# Mutating a minibinder against a putative transcriptional regulator

The target was a putative transcriptional regulator, possibly one domain of a larger protein. Its site combined loop and strand residues, with aromatic side chains near polar and acidic ones.

Target sequence: MKKIINGSRYNTETAQRLGTHENNCLPNDIYYRGQDLYRTKAGKYFIHNYGNGFPLPDGFWGWGEEITPITEDAAREWAEKYLDGDDYEAAFGEVVEDARLNVLLPQELLDKLDARSAADGANRSEIVRAALRAYLSSGVSRTEK

Starting minibinder, 63 residues: SEEEKIKILKKIAYEKIEWLKENGLKEKYIKYISKHAKNSTSVEQLESLIDFLIKAIEKVKAQ

Modelled complex:
């Protein structure tokens, strides 16, 4: 199914299907409904709804389907609700618990960290994470000897 | 028995489908819901269909 919504293309034949959820009805039940979560090549998300007893545009009832664009946050919530952990991680990447980092720091750097911690009302870990994200996203590299 | 319940529920479903046919529901819809009634094999499927048909009758009456 392909649809243009607000200038964006949503196509179940080209988008990546991230998961499926069906209600507690067998496919031949008049109330059967299914949902597939998709991600487009452009990184947009949508739900493909389908099922029996669907009101159709020409006034019929039948097998129906529709596409609903959603945000990434809504897609993650849908996946948390309906997918098991393996399917979630296949869709959105491995959920990694916090890792421990042990490093030796010059005392003057540690003092600056603590001063910034007090100024910002943030703990050491929060300051370090922010600094690492900023440095690693900047593209700056350091040549080792 | 389960088979007797299915027979009774199919009779109820077909009576509601006939009402819809007599009250102007288009043949395309009649074919669709009749196919579901024919192919239903469990009490649960037929109870779902009857609930759907009751709502369809209410919608037709409200037009």
């Amino acid at each position: 199914m392909k649809k243009i919504i607000n200038g964006s293309r949503y196509n179940t034949e080209t988008a990546q299907r991230l998961g499926t959820h069906e209600n507690n009805c067998l496919p031949n039940d008049i109330y059967y409904r299914g949902q597939d979560l998709y991600r487009t090549k452009a990184g947009k998300y949508f739900i493909h709804n389908y099922g029996n007893g669907f009101p159709l545009p020409d006034g019929f009832w039948g097998w129906g389907e529709e596409i609903t664009p959603i945000t990434e946050d809504a897609a993650r919530e849908w996946a948390e609700k309906y997918l098991d952990g393996d399917d979630y991680e296949a869709a959105f990447g491995e959920v990694v618990e916090d890792a421990r980092l042990n490093v030796l720091l010059p005392q003057e750097l540690l003092d600056k960290l603590d001063a910034r911690s007090a100024a910002d009302g943030a703990n050491r870990s929060e300051i370090v994470r922010a600094a690492l994200r900023a440095y690693l996203s900047s593209g700056v590299s350091r040549t080792e000897k | 028995s389960e088979e007797e319940k299915i027979k009774i529920l199919k009779k109820i479903a077909y009576e509601k489908i006939e009402w819809l046919k007599e009250n102007g529901l288009k043949e395309k819809y009649i074919k669709y819901i009749s196919k579901h009634a024919k192919n239903s094999t469990s009490v649960e499927q037929l109870e779902s269909l009857i609930d759907f048909l009751i709502k369809a009758i209410e919608k037709v009456k409200a037009q």

The binder initially used its second and third helices. Its Tyr32, His36 and Phe52 met the target's Ile30, while its Leu25, Tyr29, Phe52 and Ala56 lay against the target's Trp61. All structures and binding effects here are plausible estimates from a prediction model, and none was measured. Each step mutated the working design, the best binder so far, and was compared with it.

## Step 1: Gln in place of Tyr32, Phe in place of Ser48

Glutamine in place of Tyr32, with phenylalanine in place of Ser48, was strongly disfavored by the calculation. No reliable binding arrangement emerged. Tyr32 had packed against the target's Ile30 and Gly62 and hydrogen-bonded to its Gly53 backbone, while Ser48 had bonded to its Asp29. Either loss could have been responsible.

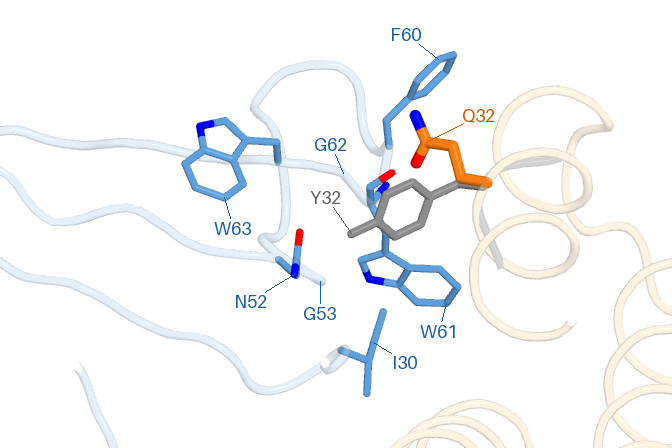
Glutamine in place of Tyr32, overlaid on the earlier pose near the target's Ile30 and Gly53 (old side chain gray, new orange, target blue). The close-ups each come from a single predicted structure, whose polar contacts are dashed; the text goes by what most predictions agree on, which may be fewer bonds.

## Step 2: Leu in place of His36, Trp in place of Asp51

Predicted binding was weaker with leucine in place of His36 and tryptophan in place of Asp51. Their side-chain hydrogen bonds, to the target's Asn28 backbone and Tyr31 respectively, disappeared. The binder shifted, with Trp51 reaching the target's Arg33 and Phe54. New contacts apparently failed to repay these losses and the broken bonds of binder Tyr32 and Ser48.

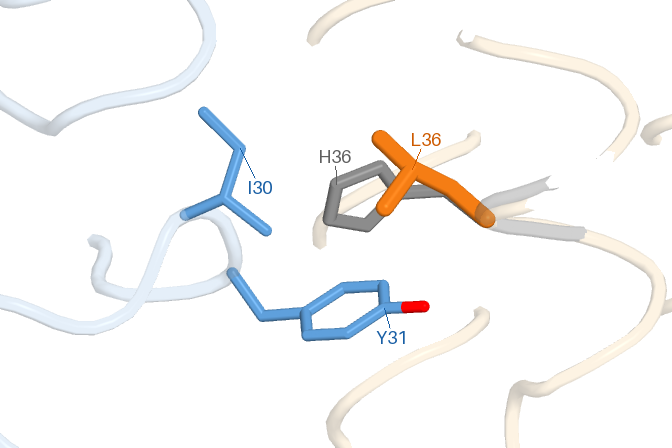
Leucine in place of His36 by the target's Ile30 and Tyr31, with the old binder overlaid on the new pose.

## Step 3: Phe in place of His36, Asn in place of Ser48

The calculation favored phenylalanine in place of His36 together with asparagine in place of Ser48, and this became the working design. Phe36 gave up a hydrogen bond but covered the target's Asn28, Asp29, Ile30 and Asn52. Asn48 kept the bond to the target's Asp29 and added packing there. Closer coverage of this loop may explain the gain, though neither mutation was tested alone.

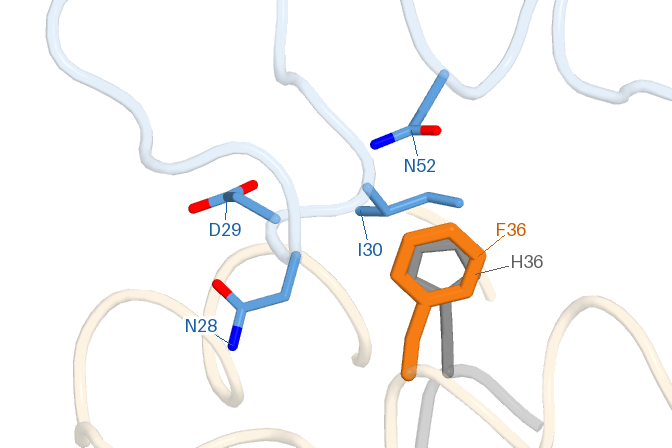
Phenylalanine in place of His36 beside the target's Asn28, Asp29, Ile30 and Asn52.

## Step 4: Thr in place of Gln45

Threonine in place of Gln45 left predicted binding about the same and was not kept. The shorter side chain still touched the target's Asp29 but lost a hydrogen bond to its Asn28, suggesting that this bond contributed little.

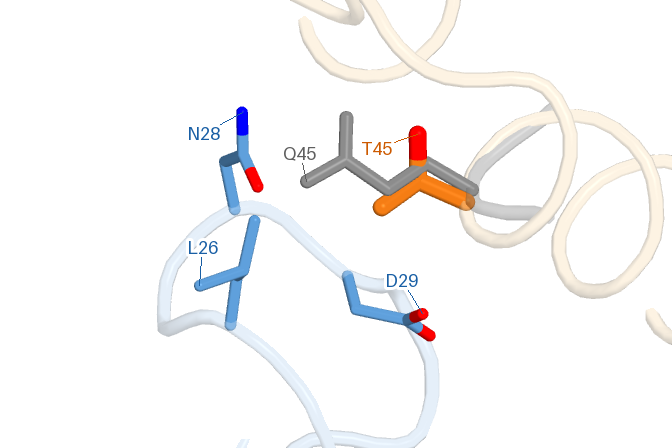
Threonine in place of Gln45 near the target's Asn28 and Asp29.

## Step 5: Thr in place of Ser42, Gln in place of Glu44

With threonine in place of Ser42 and glutamine in place of Glu44, predicted binding was stronger, and both were carried forward. Neither original residue had made a steady contact. Thr42, in a loop, now grazed the target's Leu26, and Gln44 hydrogen-bonded to its Asn24 backbone. An amide can donate such a bond where a carboxylate cannot, although the two contributions were not separated.

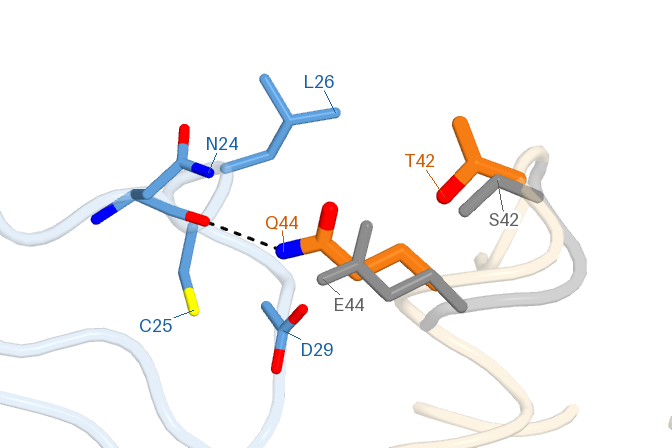
Threonine in place of Ser42 and glutamine in place of Glu44 near the target's Asn24 and Leu26.

## Step 6: Ile in place of Leu25, Arg in place of Lys28

The calculation was indifferent to isoleucine in place of Leu25 plus arginine in place of Lys28, so neither was retained. Position 25 went from packing on the target's Phe60 to brushing its Trp61. Arg28 traded a salt bridge with the target's Asp58 for contact with Phe60, perhaps offsetting the losses.

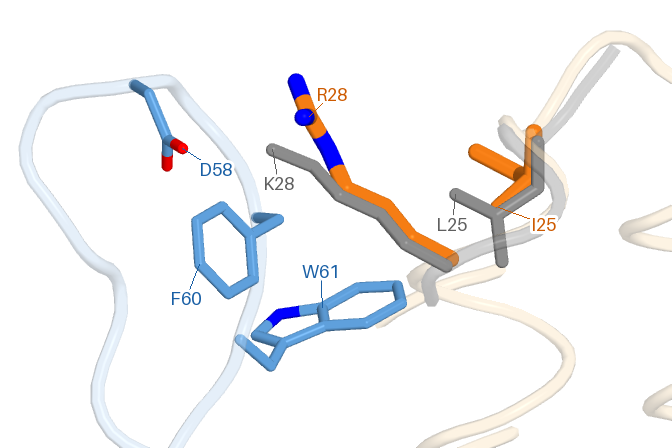
Isoleucine in place of Leu25 and arginine in place of Lys28 by the target's Asp58, Phe60 and Trp61.

## Step 7: Asn in place of Tyr29

Asparagine in place of Tyr29 was favored by the calculation and entered the working design. The tyrosine, on the second helix, had bonded to the target's Asp58 and rested on its Phe60. Asparagine touched both Phe60 and Trp61 and hydrogen-bonded to the Trp61 backbone. The smaller residue probably let its neighbors settle, since binder Lys26 and Lys28 now reached the target's Phe60.

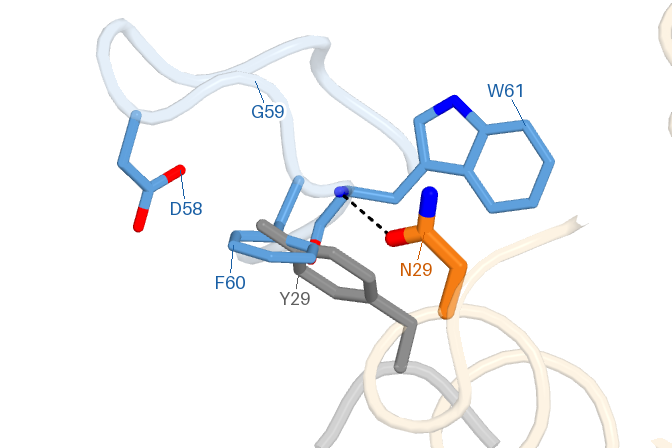
Asparagine in place of Tyr29 beside the target's Asp58, Phe60 and Trp61.

## Step 8: His in place of Lys28, Gln in place of Ala56

Predicted binding hardly moved with histidine in place of Lys28 and glutamine in place of Ala56, and the working design stood. His28 exchanged the salt bridge to the target's Asp58 for a bond to its Trp61 backbone. Gln56 lay against Trp61 as alanine had. Further backbone hydrogen bonds nearby brought no net benefit.

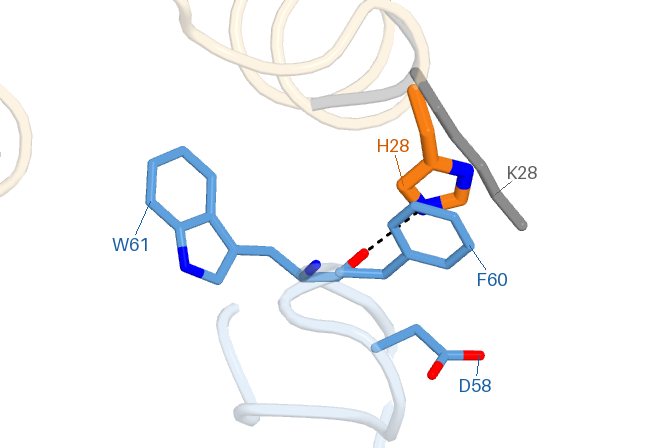
Histidine in place of Lys28 near the target's Asp58, Phe60 and Trp61.

## Step 9: Glu in place of Asn48

Glutamate in place of Asn48 made predicted binding weaker. It still touched the target's Tyr31, but replaced the hydrogen bond to the target's Asp29 with a nearby negative charge. The lost bond and the repulsion probably both counted.

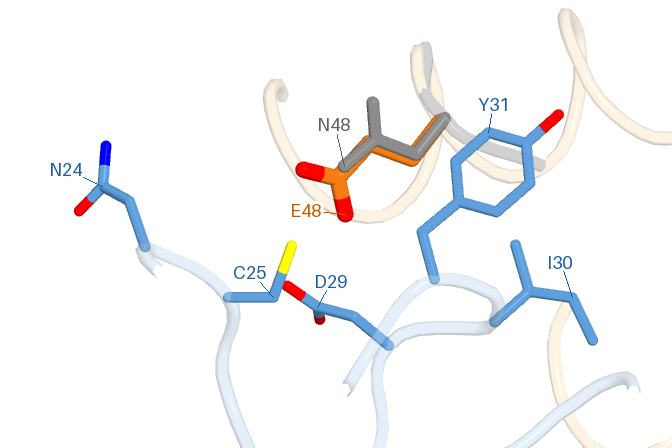
Glutamate in place of Asn48 by the target's Asp29 and Tyr31.

## Step 10: His in place of Tyr32, Met in place of Asn48

Histidine in place of Tyr32 and methionine in place of Asn48 were heavily disfavored by the calculation. The model could not place the binder with confidence. Histidine is shorter than tyrosine and might not reach the target's Gly53 backbone, while methionine cannot donate a hydrogen bond to its Asp29.

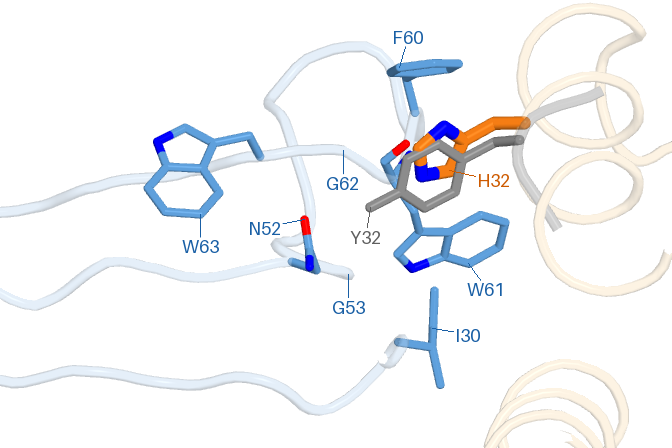
Histidine in place of Tyr32 near the target's Ile30, Gly53 and Trp61.

## Step 11: Val in place of Asn48

Predicted binding was far weaker with valine in place of Asn48. Valine touched the target's Tyr31 but not its Asp29, and the backbone hydrogen bond from binder Phe52 to the target's Tyr31 was lost. Asn48 therefore seemed to help seat the third helix, which a nonpolar, branched residue could not do.

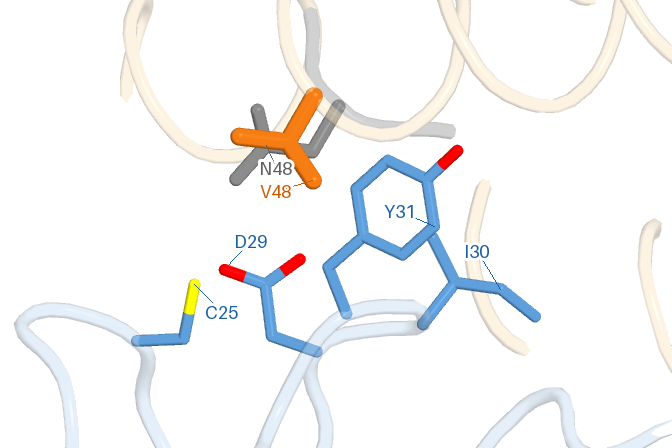
Valine in place of Asn48 beside the target's Asp29 and Tyr31.

## Step 12: Lys in place of Tyr32, Gly in place of Asp51

The calculation strongly disfavored lysine in place of Tyr32 combined with glycine in place of Asp51. No dependable complex was predicted. Lysine offered no ring to the target's Ile30 and Trp61, and glycine removed the side chain that had bonded to its Tyr31. Glycine may also have loosened the helix.

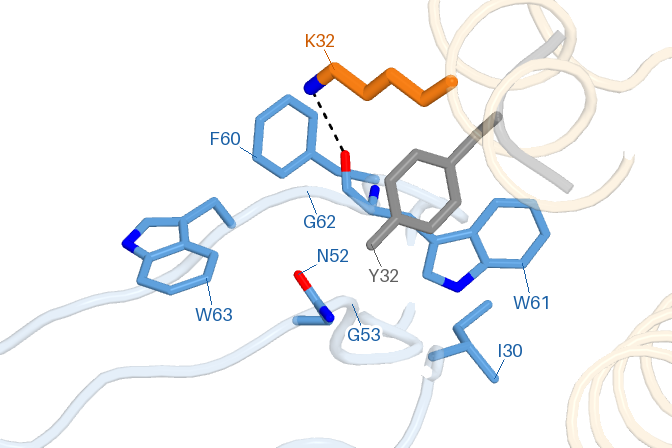
Lysine in place of Tyr32 near the target's Ile30, Gly53 and Trp61.

## Step 13: Asn in place of Asp51, Gly in place of Ala56

Asparagine in place of Asp51, with glycine in place of Ala56, left predicted binding essentially unchanged and was set aside. Asn51 preserved the hydrogen bond and packing at the target's Tyr31. Gly56 lost contact with the target's Trp61, apparently at little cost.

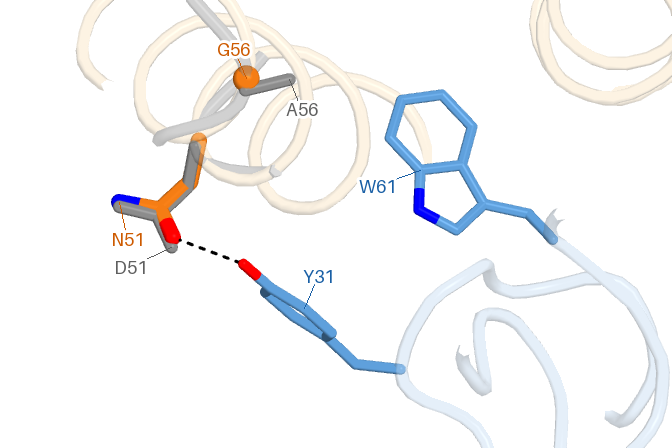
Asparagine in place of Asp51 and glycine in place of Ala56 by the target's Tyr31 and Trp61.

## Step 14: Thr in place of Phe36, Trp in place of Lys55

Threonine in place of Phe36 and tryptophan in place of Lys55 were sharply disfavored by the calculation. The binder's position became uncertain. Threonine was probably too small to cover the target's loop around Ile30, though a bulky ring where lysine had only skimmed the target's Tyr31 might also have interfered.

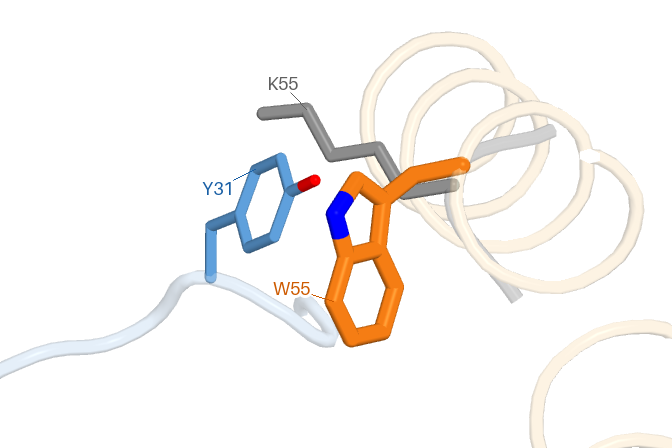
Tryptophan in place of Lys55, overlaid on the earlier pose near the target's Tyr31.

## Step 15: Gln in place of Asn48, Glu in place of Leu49

With glutamine in place of Asn48 and glutamate in place of Leu49, predicted binding was much weaker. Gln48 missed the target's Asp29 despite retaining an amide, suggesting that length mattered, and binder Phe52 again lost its backbone bond. Glu49 grazed the target's Ile30 as leucine had, but put a charge beside that nonpolar residue.

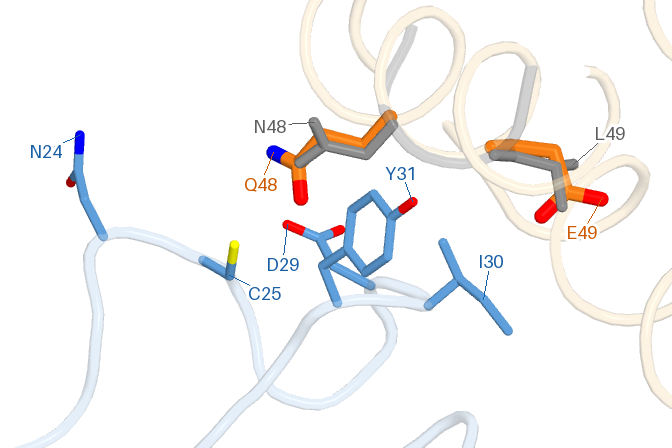
Glutamine in place of Asn48 and glutamate in place of Leu49 near the target's Asp29, Ile30 and Tyr31.

## Step 16: Met in place of Phe36, Leu in place of Ala56

The calculation disfavored methionine in place of Phe36 paired with leucine in place of Ala56. Both kept their predecessors' partners, so their own contacts did not explain the result. Elsewhere, binder Lys28 lost its salt bridge and binder Ile33 left the target's Trp61, although new backbone hydrogen bonds formed.

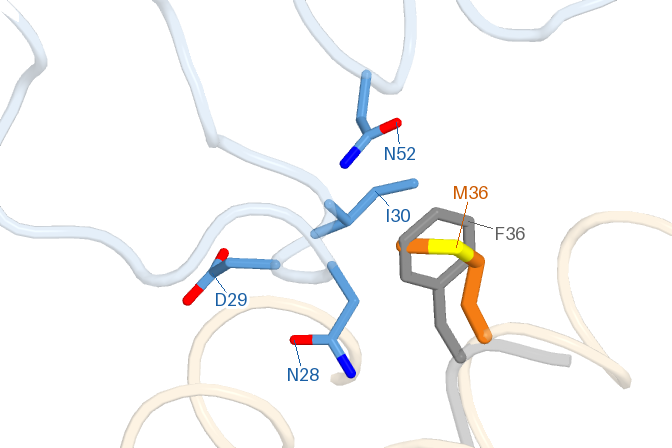
Methionine in place of Phe36 beside the target's Asn28, Asp29, Ile30 and Asn52.

## Step 17: Met in place of Tyr32, Leu in place of Thr42

Methionine in place of Tyr32, with leucine in place of Thr42, gave far weaker predicted binding. Met32 still met the target's Ile30 and Trp61, but lost its Gly62 and the bond to its Gly53, suggesting that hydrophobic packing alone was insufficient. Leu42 remained marginal, and binder Gln44 lost its bond to the target's Asn24.

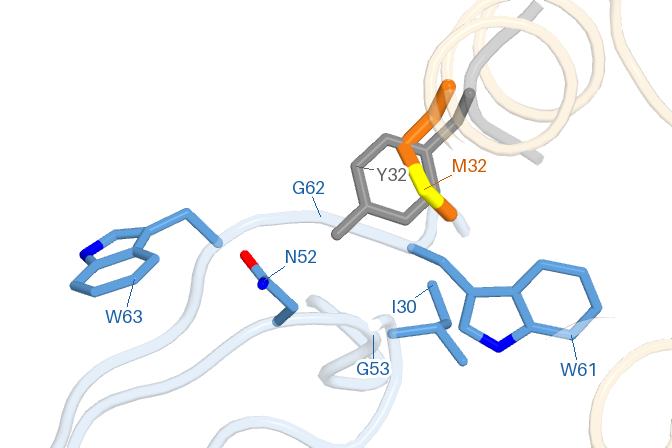
Methionine in place of Tyr32 near the target's Ile30, Gly53, Trp61 and Gly62.

## Step 18: Ala in place of Leu25, Met in place of Phe52

Predicted binding was much weaker for alanine in place of Leu25 and methionine in place of Phe52. Ala25 no longer reached the target's Trp61. Met52 kept most of the ring's partners, but lost the target's Gly53 and the backbone bond to its Tyr31. Binder Asn29 also lost its hydrogen bond, so the smaller side chains may have unsettled both helices.

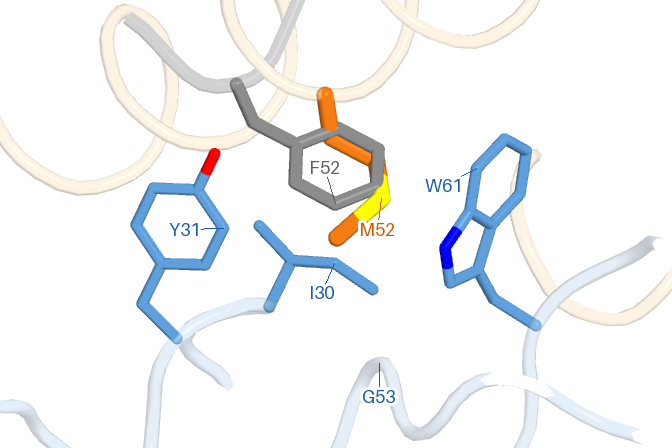
Methionine in place of Phe52 by the target's Ile30, Tyr31, Gly53 and Trp61.

## Step 19: Asn in place of Asp51

Asparagine in place of Asp51, on its own, was neutral in the calculation and was not adopted. Its hydrogen bond and packing with the target's Tyr31 matched those of aspartate, implying that the charge was dispensable.

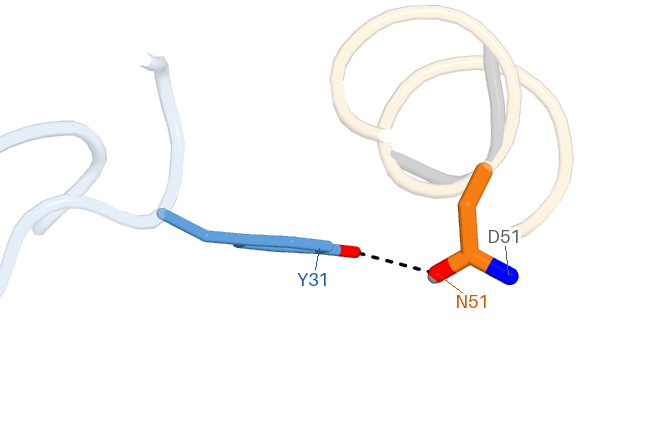
Asparagine in place of Asp51 beside the target's Tyr31.

## What the target wants from a binder

The best design came from step 7 and carried Asn29, Phe36, Thr42, Gln44 and Asn48. Its interface was confidently modelled, and its predicted binding was far stronger than that of the starting binder.

Final sequence: SEEEKIKILKKIAYEKIEWLKENGLKEKNIKYISKFAKNSTTVQQLENLIDFLIKAIEKVKAQ

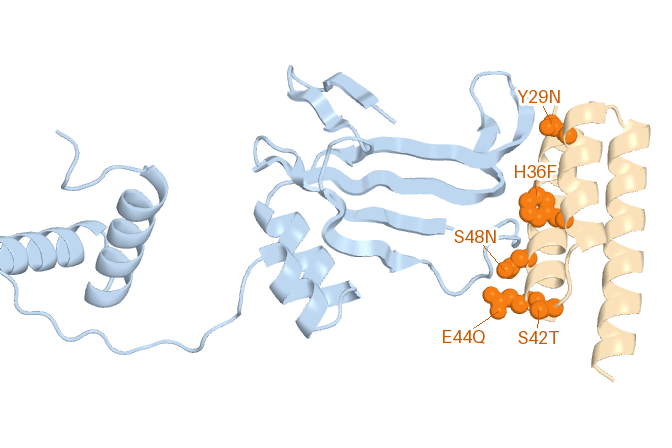
The final complex, with the target pale blue, the binder pale orange and side chains differing from the start as orange spheres.

The predictions favored an aromatic core around the target's Ile30: binder Tyr32, which also bonded to the target's Gly53 backbone, together with Phe36 and Phe52. Every variant that replaced one of these rings fared worse, although each carried a second mutation.

Around this core, the predictions favored well-placed neutral amides. Binder Asn48 bonded to the target's Asp29, Asn29 to its Trp61 backbone and Gln44 to its Asn24 backbone. Position 51 accepted aspartate or asparagine as a partner for the target's Tyr31, while positions 28, 45 and 56 tolerated some change. The predictions argued against giving up the core rings, and against acidic, nonpolar or longer side chains at position 48, where a short hydrogen-bond donor suited the target best.